The chemical problem at this site is to cover exposed aromatic and aliphatic side chains while satisfying the charges and backbone groups scattered among them. The target is a ribosome recycling factor domain-containing protein from the bacterial candidate phyla, and the binder is a helical miniprotein of 69 residues.

Target sequence: MEFQEIINSIRPEIEILLADYKAELMKLRTGRLSPALIEDIEANCFGSLLPLKQMGSISSVGQRELLFTTWDKSYVEGAVAGIEQAGLGLSVRIDGPNIYLTAPALTEDSRKNLVLVLNKKKEEFFQELRRLRDKVWKTMQDKGQTGELREDDKFKGRDKLDEFTREQRDKMEEIAINKEKEIMA

Starting binder: LEEMIEGVQRMIRMLPKMIEELKESGGDPEAKEAAIKMLQDMIKELMALLRILFEEQQRRERRRHRRHQ

Co-folded model of the target and the binder:
Amino acid sequence: MEFQEIINSIRPEIEILLADYKAELMKLRTGRLSPALIEDIEANCFGSLLPLKQMGSISSVGQRELLFTTWDKSYVEGAVAGIEQAGLGLSVRIDGPNIYLTAPALTEDSRKNLVLVLNKKKEEFFQELRRLRDKVWKTMQDKGQTGELREDDKFKGRDKLDEFTREQRDKMEEIAINKEKEIMA
Amino acid sequence: LEEMIEGVQRMIRMLPKMIEELKESGGDPEAKEAAIKMLQDMIKELMALLRILFEEQQRRERRRHRRHQ
Repeated sequence: MEFQEIINSIRPEIEILLADYKAELMKLRTGRLSPALIEDIEANCFGSLLPLKQMGSISSVGQRELLFTTWDKSYVEGAVAGIEQAGLGLSVRIDGPNIYLTAPALTEDSRKNLVLVLNKKKEEFFQELRRLRDKVWKTMQDKGQTGELREDDKFKGRDKLDEFTREQRDKMEEIAINKEKEIMA
Repeated sequence: LEEMIEGVQRMIRMLPKMIEELKESGGDPEAKEAAIKMLQDMIKELMALLRILFEEQQRRERRRHRRHQ
């Protein structure tokens, strides 16, 4: 009962962790391009920072190719700089106000490298999950020492905390498995 | 509608030139910075307007396409 309140106290942090994990895995591109990938990139427009979606139109012109057409060619240099600073590994070709963005074809070696990065990210987030679990366990131990939590309830709380942590780790593992299937497809 | 889009595009093209000329001019640094800020704000406003006009143009193109199918 009281130990469940302690476990519930970190639910907001767990939700943030899961959201951050999903966002990090989305950065591992599989070679399909959509306008959503670049539309929020900010570019310097002669001192004004604007997202690309406000500077022109973005469309898919191929499975691995986007077309970004700026409202005027004066802003192409700033837009290209913003895209390159985002570090998406896209090839850029300029034709007047038009910016063609191409993802390189994924080789078998590139797919293997993406899976290595995926697994590294997963392990980093598992370590953060463990840190949050240890923080909650420390709180239960402290309350056990002050008498706020009985020893039996402390160990029941530990078991429930470990079950809750395992559930979160299983969610992260499922997300990684699905991402690996996307990378290898 | 096309005339409005072209007019706004011309203004958007002129603003970088005006900013560069202002940066190279002499005068009070504070007044210069304020004027550049105004021009930068105009870039934001005109970009937003042009997005609205472009979306309306696209809507009119889609309506015309449906009528001929």

All structures here are computed, and every change in binding is a model's assessment of a predicted interface, not a measurement.

At the start, the binder's first helix brings Gln9, Ile12, Arg13 and Pro16 to the target's Phe46, Trp71, Asp72 and Tyr75. Its second helix, from Gln40 to Phe54, runs from the target's Phe46 loop past Leu50 to Trp71. Mutations always refer to the binder, and each variant is built on, and compared with, the current lead.

## Variant 1: positions 16 and 47

Pro16→Ala + Met47→Phe gives a large predicted loss. In the starting design, Pro16 rests against the target's Phe46 and Tyr75, while Met47 lies among its Leu50, Trp71 and Tyr75. The variant cannot be placed reliably on the target. Alanine offers less surface, and a rigid phenyl ring may not fit where methionine can bend, but either mutation could be responsible.

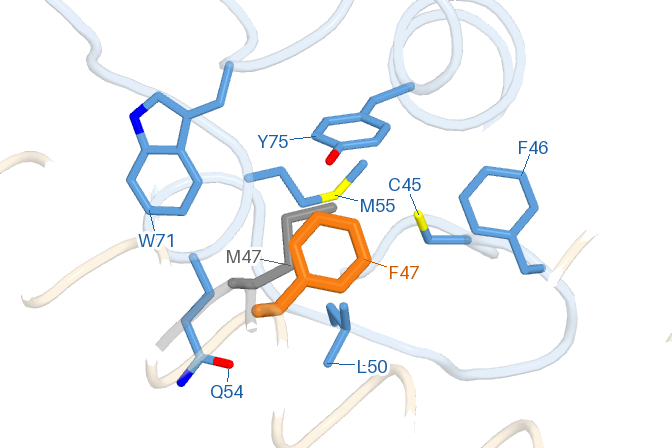
Met47→Phe near the target's Leu50, Trp71 and Tyr75, with the old side chain in gray, the new one in orange and target residues in blue. Each close-up shows one of several predicted models, with close polar atoms joined by dashes; the text follows the consensus of the predictions, so the two can differ.

## Variant 2: position 16

With Pro16→Val alone, the modelled interaction gets much weaker, and the binding mode is again uncertain. Valine is hydrophobic and close to proline in size, so a greasy side chain does not seem to be enough. The target's Phe46 and Tyr75 may prefer the compact ring, or proline may shape the first helix in a useful way.

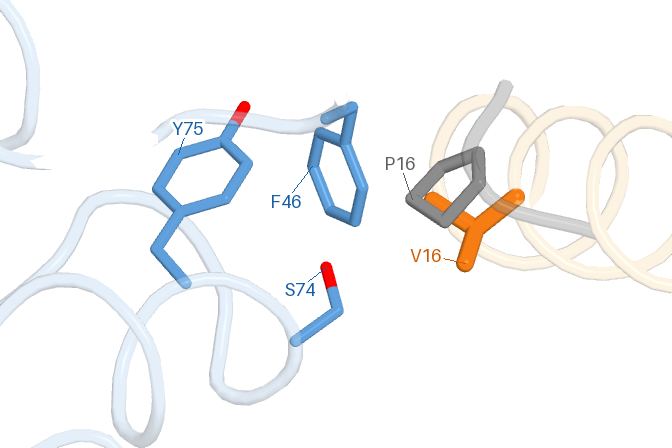
Pro16→Val beside the target's Phe46, Ser74 and Tyr75.

## Variant 3: positions 13 and 51

Arg13→Glu + Arg51→Lys brings a large predicted loss. Arg13 forms a salt bridge with the target's Asp72, whereas Arg51 only grazes its Lys53, Gln54 and Trp71. No dependable arrangement emerges for the variant. Putting a carboxylate opposite Asp72 is the obvious suspect, although the lysine may contribute too.

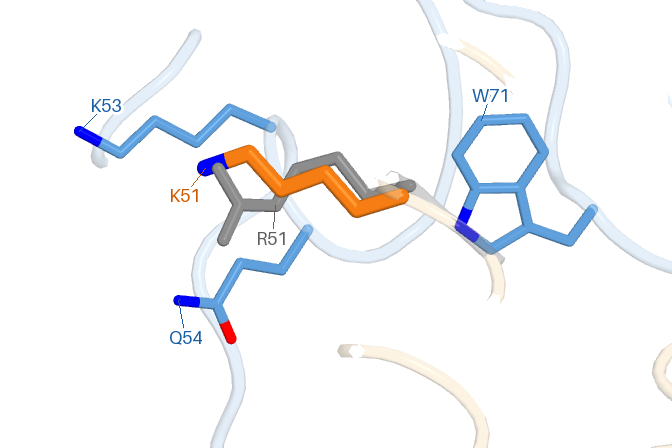
Arg51→Lys, with the variant overlaid on the earlier design's pose, near the target's Lys53, Gln54 and Trp71.

## Variant 4: position 40

Gln40→His makes the modelled interaction far weaker. Gln40 hydrogen-bonds to the backbone of the target's Phe46, lies against Gly47 and shares a backbone hydrogen bond with Ser48. With histidine, the model cannot settle on a placement. A short, rigid imidazole probably cannot reproduce the reach and geometry of the glutamine amide at this loop.

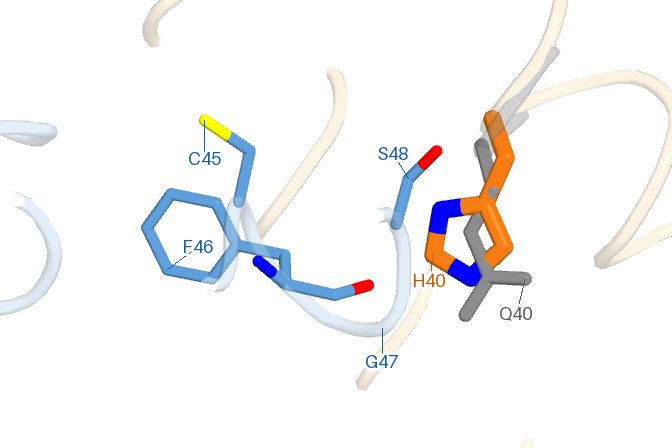
Gln40→His beside the target's Cys45, Phe46, Gly47 and Ser48.

## Variant 5: positions 13 and 44

A large predicted loss follows Arg13→His + Lys44→Tyr. Histidine is shorter than arginine and mostly neutral, a poor substitute opposite the target's Asp72. Tyrosine adds a bulky ring where Lys44 lies over the target's Ser48 and Leu50. Both are plausible costs, but the complex is too uncertain to show new contacts.

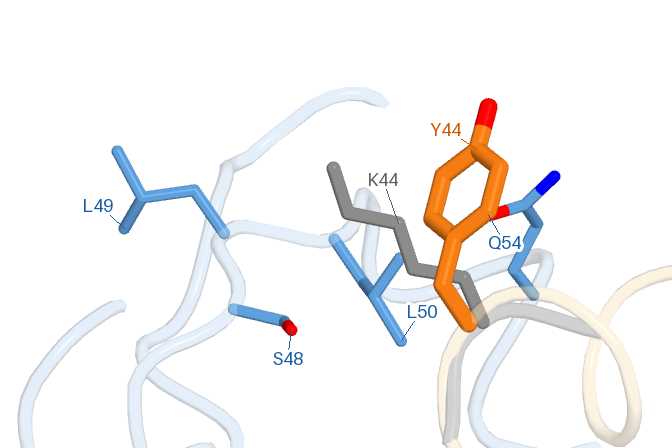
Lys44→Tyr near the target's Ser48, Leu49, Leu50 and Gln54.

## Variant 6: position 44

Lys44→Pro yields a predicted gain and becomes the current lead. Where lysine touches the target's Ser48 and Leu50, proline touches only Leu50. A compact, nonpolar ring may suit that leucine better than a long, charged chain. Proline usually disrupts helices, so a change in backbone shape could also matter; the contacts alone do not explain the gain.

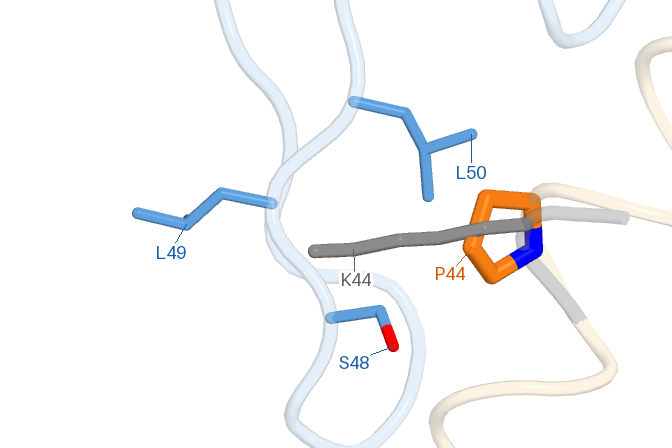
Lys44→Pro next to the target's Ser48, Leu49 and Leu50.

## Variant 7: positions 13 and 54

The modelled interaction gets weaker with Arg13→Lys + Phe54→His. Lys13 still touches the target's Asp72, but the salt bridge is gone despite the conserved charge. His54 stays against the target's Trp71, as phenylalanine does, while Arg51 leaves it. The binder's Ile12, Pro16 and Met47 pick up contacts, apparently without compensating. Arginine's reach may matter at position 13, though the histidine clouds that inference.

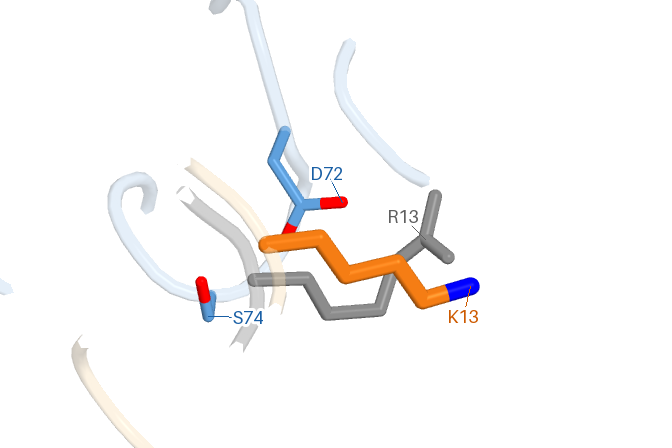
Arg13→Lys near the target's Asp72 and Ser74.

## Variant 8: position 51

Arg51→Glu causes a large predicted loss. In the current lead, Arg51 lies against the target's Trp71, whereas glutamate merely brushes its Lys53. Met47 gains contact with the target's Gln54, but Gln9 loses its hydrogen bond to the Trp71 backbone. Arginine's long, cationic side chain probably suits the indole much better than a short acid does.

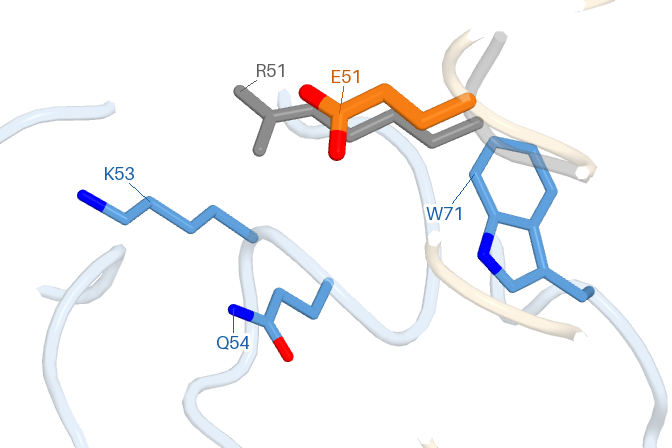
Arg51→Glu among the target's Lys53, Gln54 and Trp71.

## Variant 9: position 51

For Arg51→Ile, the modelled interaction is much weaker. Isoleucine meets the target's Gln54 instead of Trp71, the binder shifts, and Gln9 again loses its bond to the Trp71 backbone. Since a neutral residue also fares badly, the previous loss is unlikely to be just a matter of negative charge. Both replacements lack arginine's length and guanidinium group.

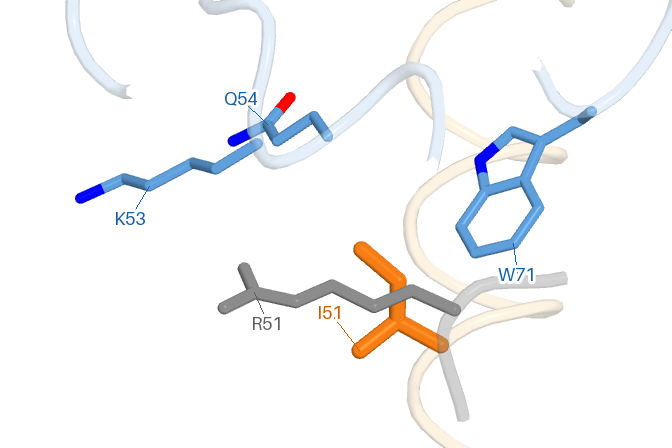
Arg51→Ile with the target's Lys53, Gln54 and Trp71.

## Variant 10: positions 13 and 54

Arg13→Gln + Phe54→Leu results in a large predicted loss. Gln13 touches the target's Asp72 but cannot form a salt bridge, and Leu54 keeps contact with its Trp71. Pro16 gains the target's Ser74, yet Gln9 and Arg51 lose their interactions with Trp71, and Ile43 comes away from Tyr75. The loosening spans both helices and cannot be assigned to one mutation.

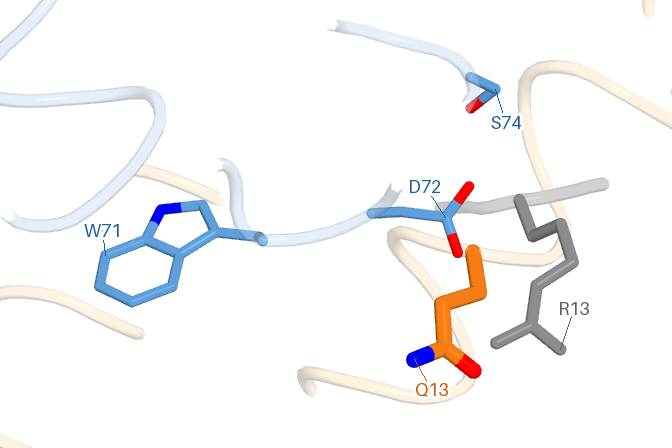
Arg13→Gln near the target's Trp71, Asp72 and Ser74.

## Variant 11: position 9

Gln9→Ile weakens the modelled interaction sharply. Glutamine hydrogen-bonds to the backbone of the target's Trp71, which isoleucine's side chain cannot do, and the variant has no well-defined placement. This edge of the site seems to need a hydrogen-bonding partner.

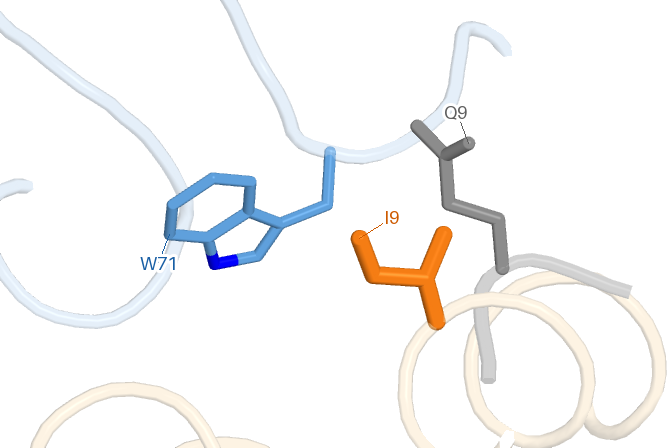
Gln9→Ile beside the target's Trp71.

## Variant 12: positions 50 and 54

With Leu50→Met + Phe54→Lys, the modelled interaction gets stronger, and both mutations join Pro44 in the current lead. The two positions contact the target's Trp71 before and after, so the contacts do not account for the gain. Flexible methionine may mould to the indole, and lysine could offer a cation–π interaction, but neither is tested alone.

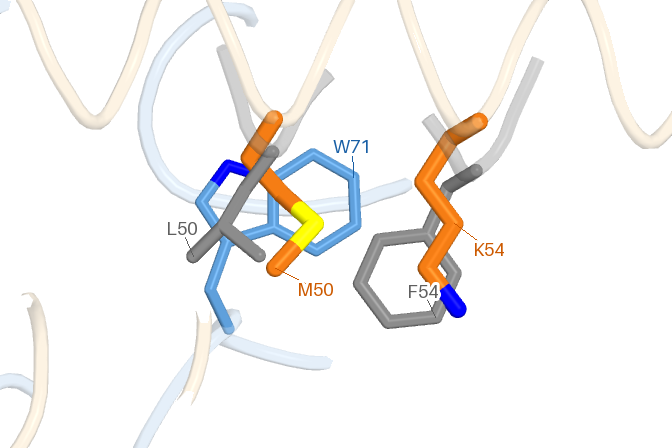
Leu50→Met + Phe54→Lys around the target's Trp71.

## Variant 13: positions 9 and 51

Gln9→Trp + Arg51→Met produces a large predicted loss. Trp9 keeps the hydrogen bond to the backbone of the target's Trp71 and also lies against that residue. Met51 settles on the target's Lys53 and Gln54, which Arg51, in this lead, only skims along with Trp71. Pro16 also reaches the target's Ser74. The richer contacts leave the loss unexplained, though it fits the earlier cost of replacing Arg51.

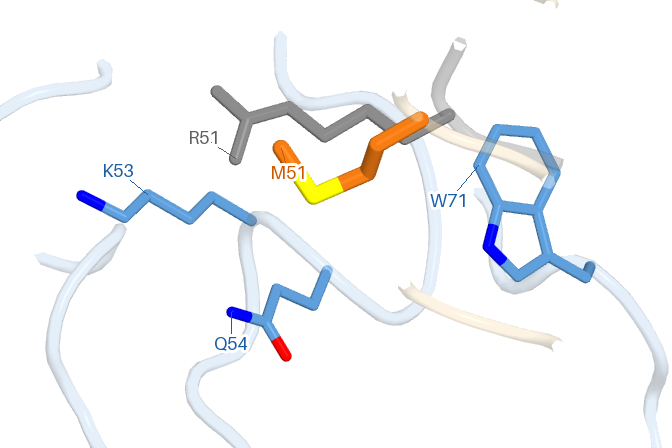
Arg51→Met near the target's Lys53, Gln54 and Trp71.

## Variant 14: positions 40 and 51

The modelled interaction becomes far weaker with Gln40→Ile + Arg51→Glu. Ile40 touches the target's Phe46 but gives up glutamine's hydrogen bonds to the loop. Glu51 now forms a salt bridge with the target's Lys53 and a hydrogen bond with its Gln54. Meanwhile, the binder's Arg13 loses its salt bridge to Asp72, and Gln9 its bond to Trp71. The new polar pairs appear to come at the expense of more valuable ones.

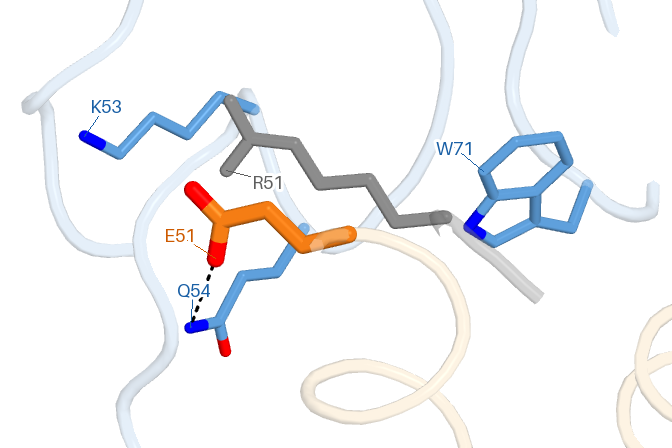
Arg51→Glu alongside the target's Lys53, Gln54 and Trp71.

## Variant 15: position 7

Gly7→Ala leaves the modelled interaction essentially unchanged and is not carried forward. Neither residue makes a lasting contact with the target. Alanine generally favors a helix more than glycine does, but no benefit shows here.

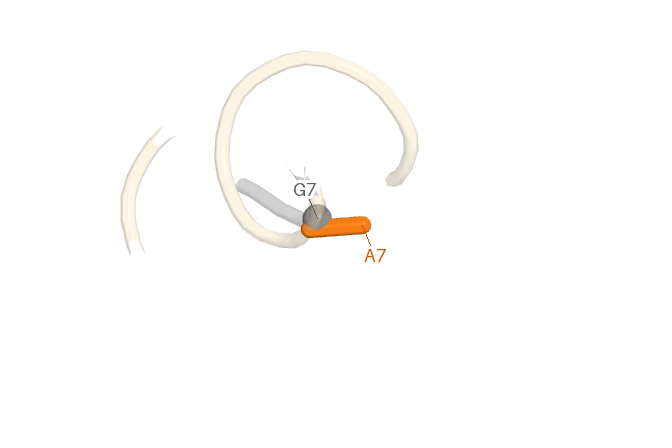
Gly7→Ala, with no target residue close enough to be drawn.

## Variant 16: position 12

Ile12→Leu gives a predicted gain and is kept. In the preceding lead, Ile12 touches the target's Trp71 and Tyr75. Leucine lets go of Trp71 but keeps the contact and backbone hydrogen bond with Tyr75. Gln9 trades its bond to the Trp71 backbone for contact with the target's Asp72, and Pro44 reaches its Ser48. Moving the side-chain branch outward may seat the helix better. Gln9's original hydrogen bond is evidently dispensable here.

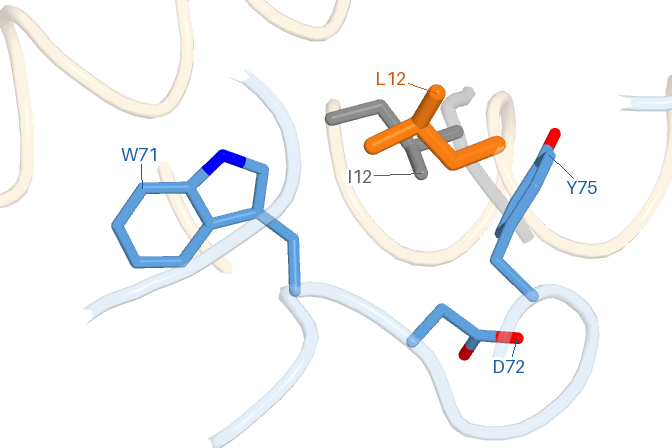
Ile12→Leu near the target's Trp71, Asp72 and Tyr75.

## The final design

The best design is variant 16, carrying Ile12→Leu + Lys44→Pro + Leu50→Met + Phe54→Lys. It shows a large predicted gain over the start, with a confidently modelled interface.

Final binder: LEEMIEGVQRMLRMLPKMIEELKESGGDPEAKEAAIKMLQDMIPELMALMRILKEEQQRRERRRHRRHQ

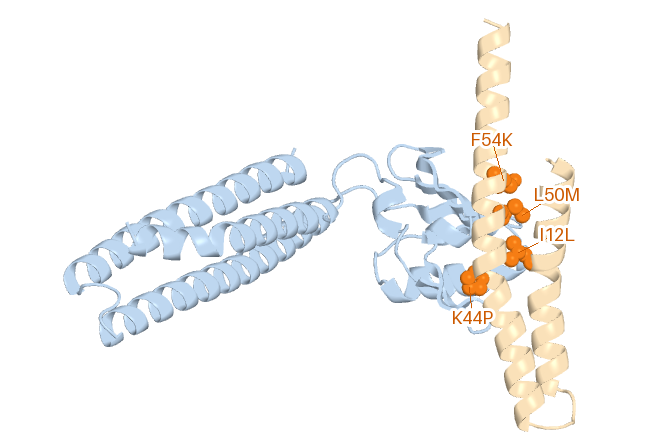
The whole final complex, with the target in pale blue, the binder in pale orange and side chains that differ from the start as orange spheres.

## What this target wants

The predictions favor a nonpolar core around the target's Tyr75, built from the binder's Leu12, Pro16, Ile43 and Met47. Pro16 also covers the target's Phe46, and compact Pro44 sits on its Ser48 and Leu50. The target's Trp71 is surrounded by long, flexible side chains: the binder's Met47, Met50, Arg51 and Lys54.

At the edges, the predictions favor specific polar partners. The binder's Gln40 bonds to the target's Phe46 backbone, while Gln9 hydrogen-bonds to its Asp72 and Arg13 forms a salt bridge there. Every variant replacing Arg13 shows a predicted loss, although each carries a second mutation.

The clearest things to avoid are isoleucine at 9, valine at 16, histidine at 40, and glutamate or isoleucine at 51, each a large predicted loss on its own. Trading Arg51 for closer contact with the target's Lys53 and Gln54 never brings a predicted gain in these variants.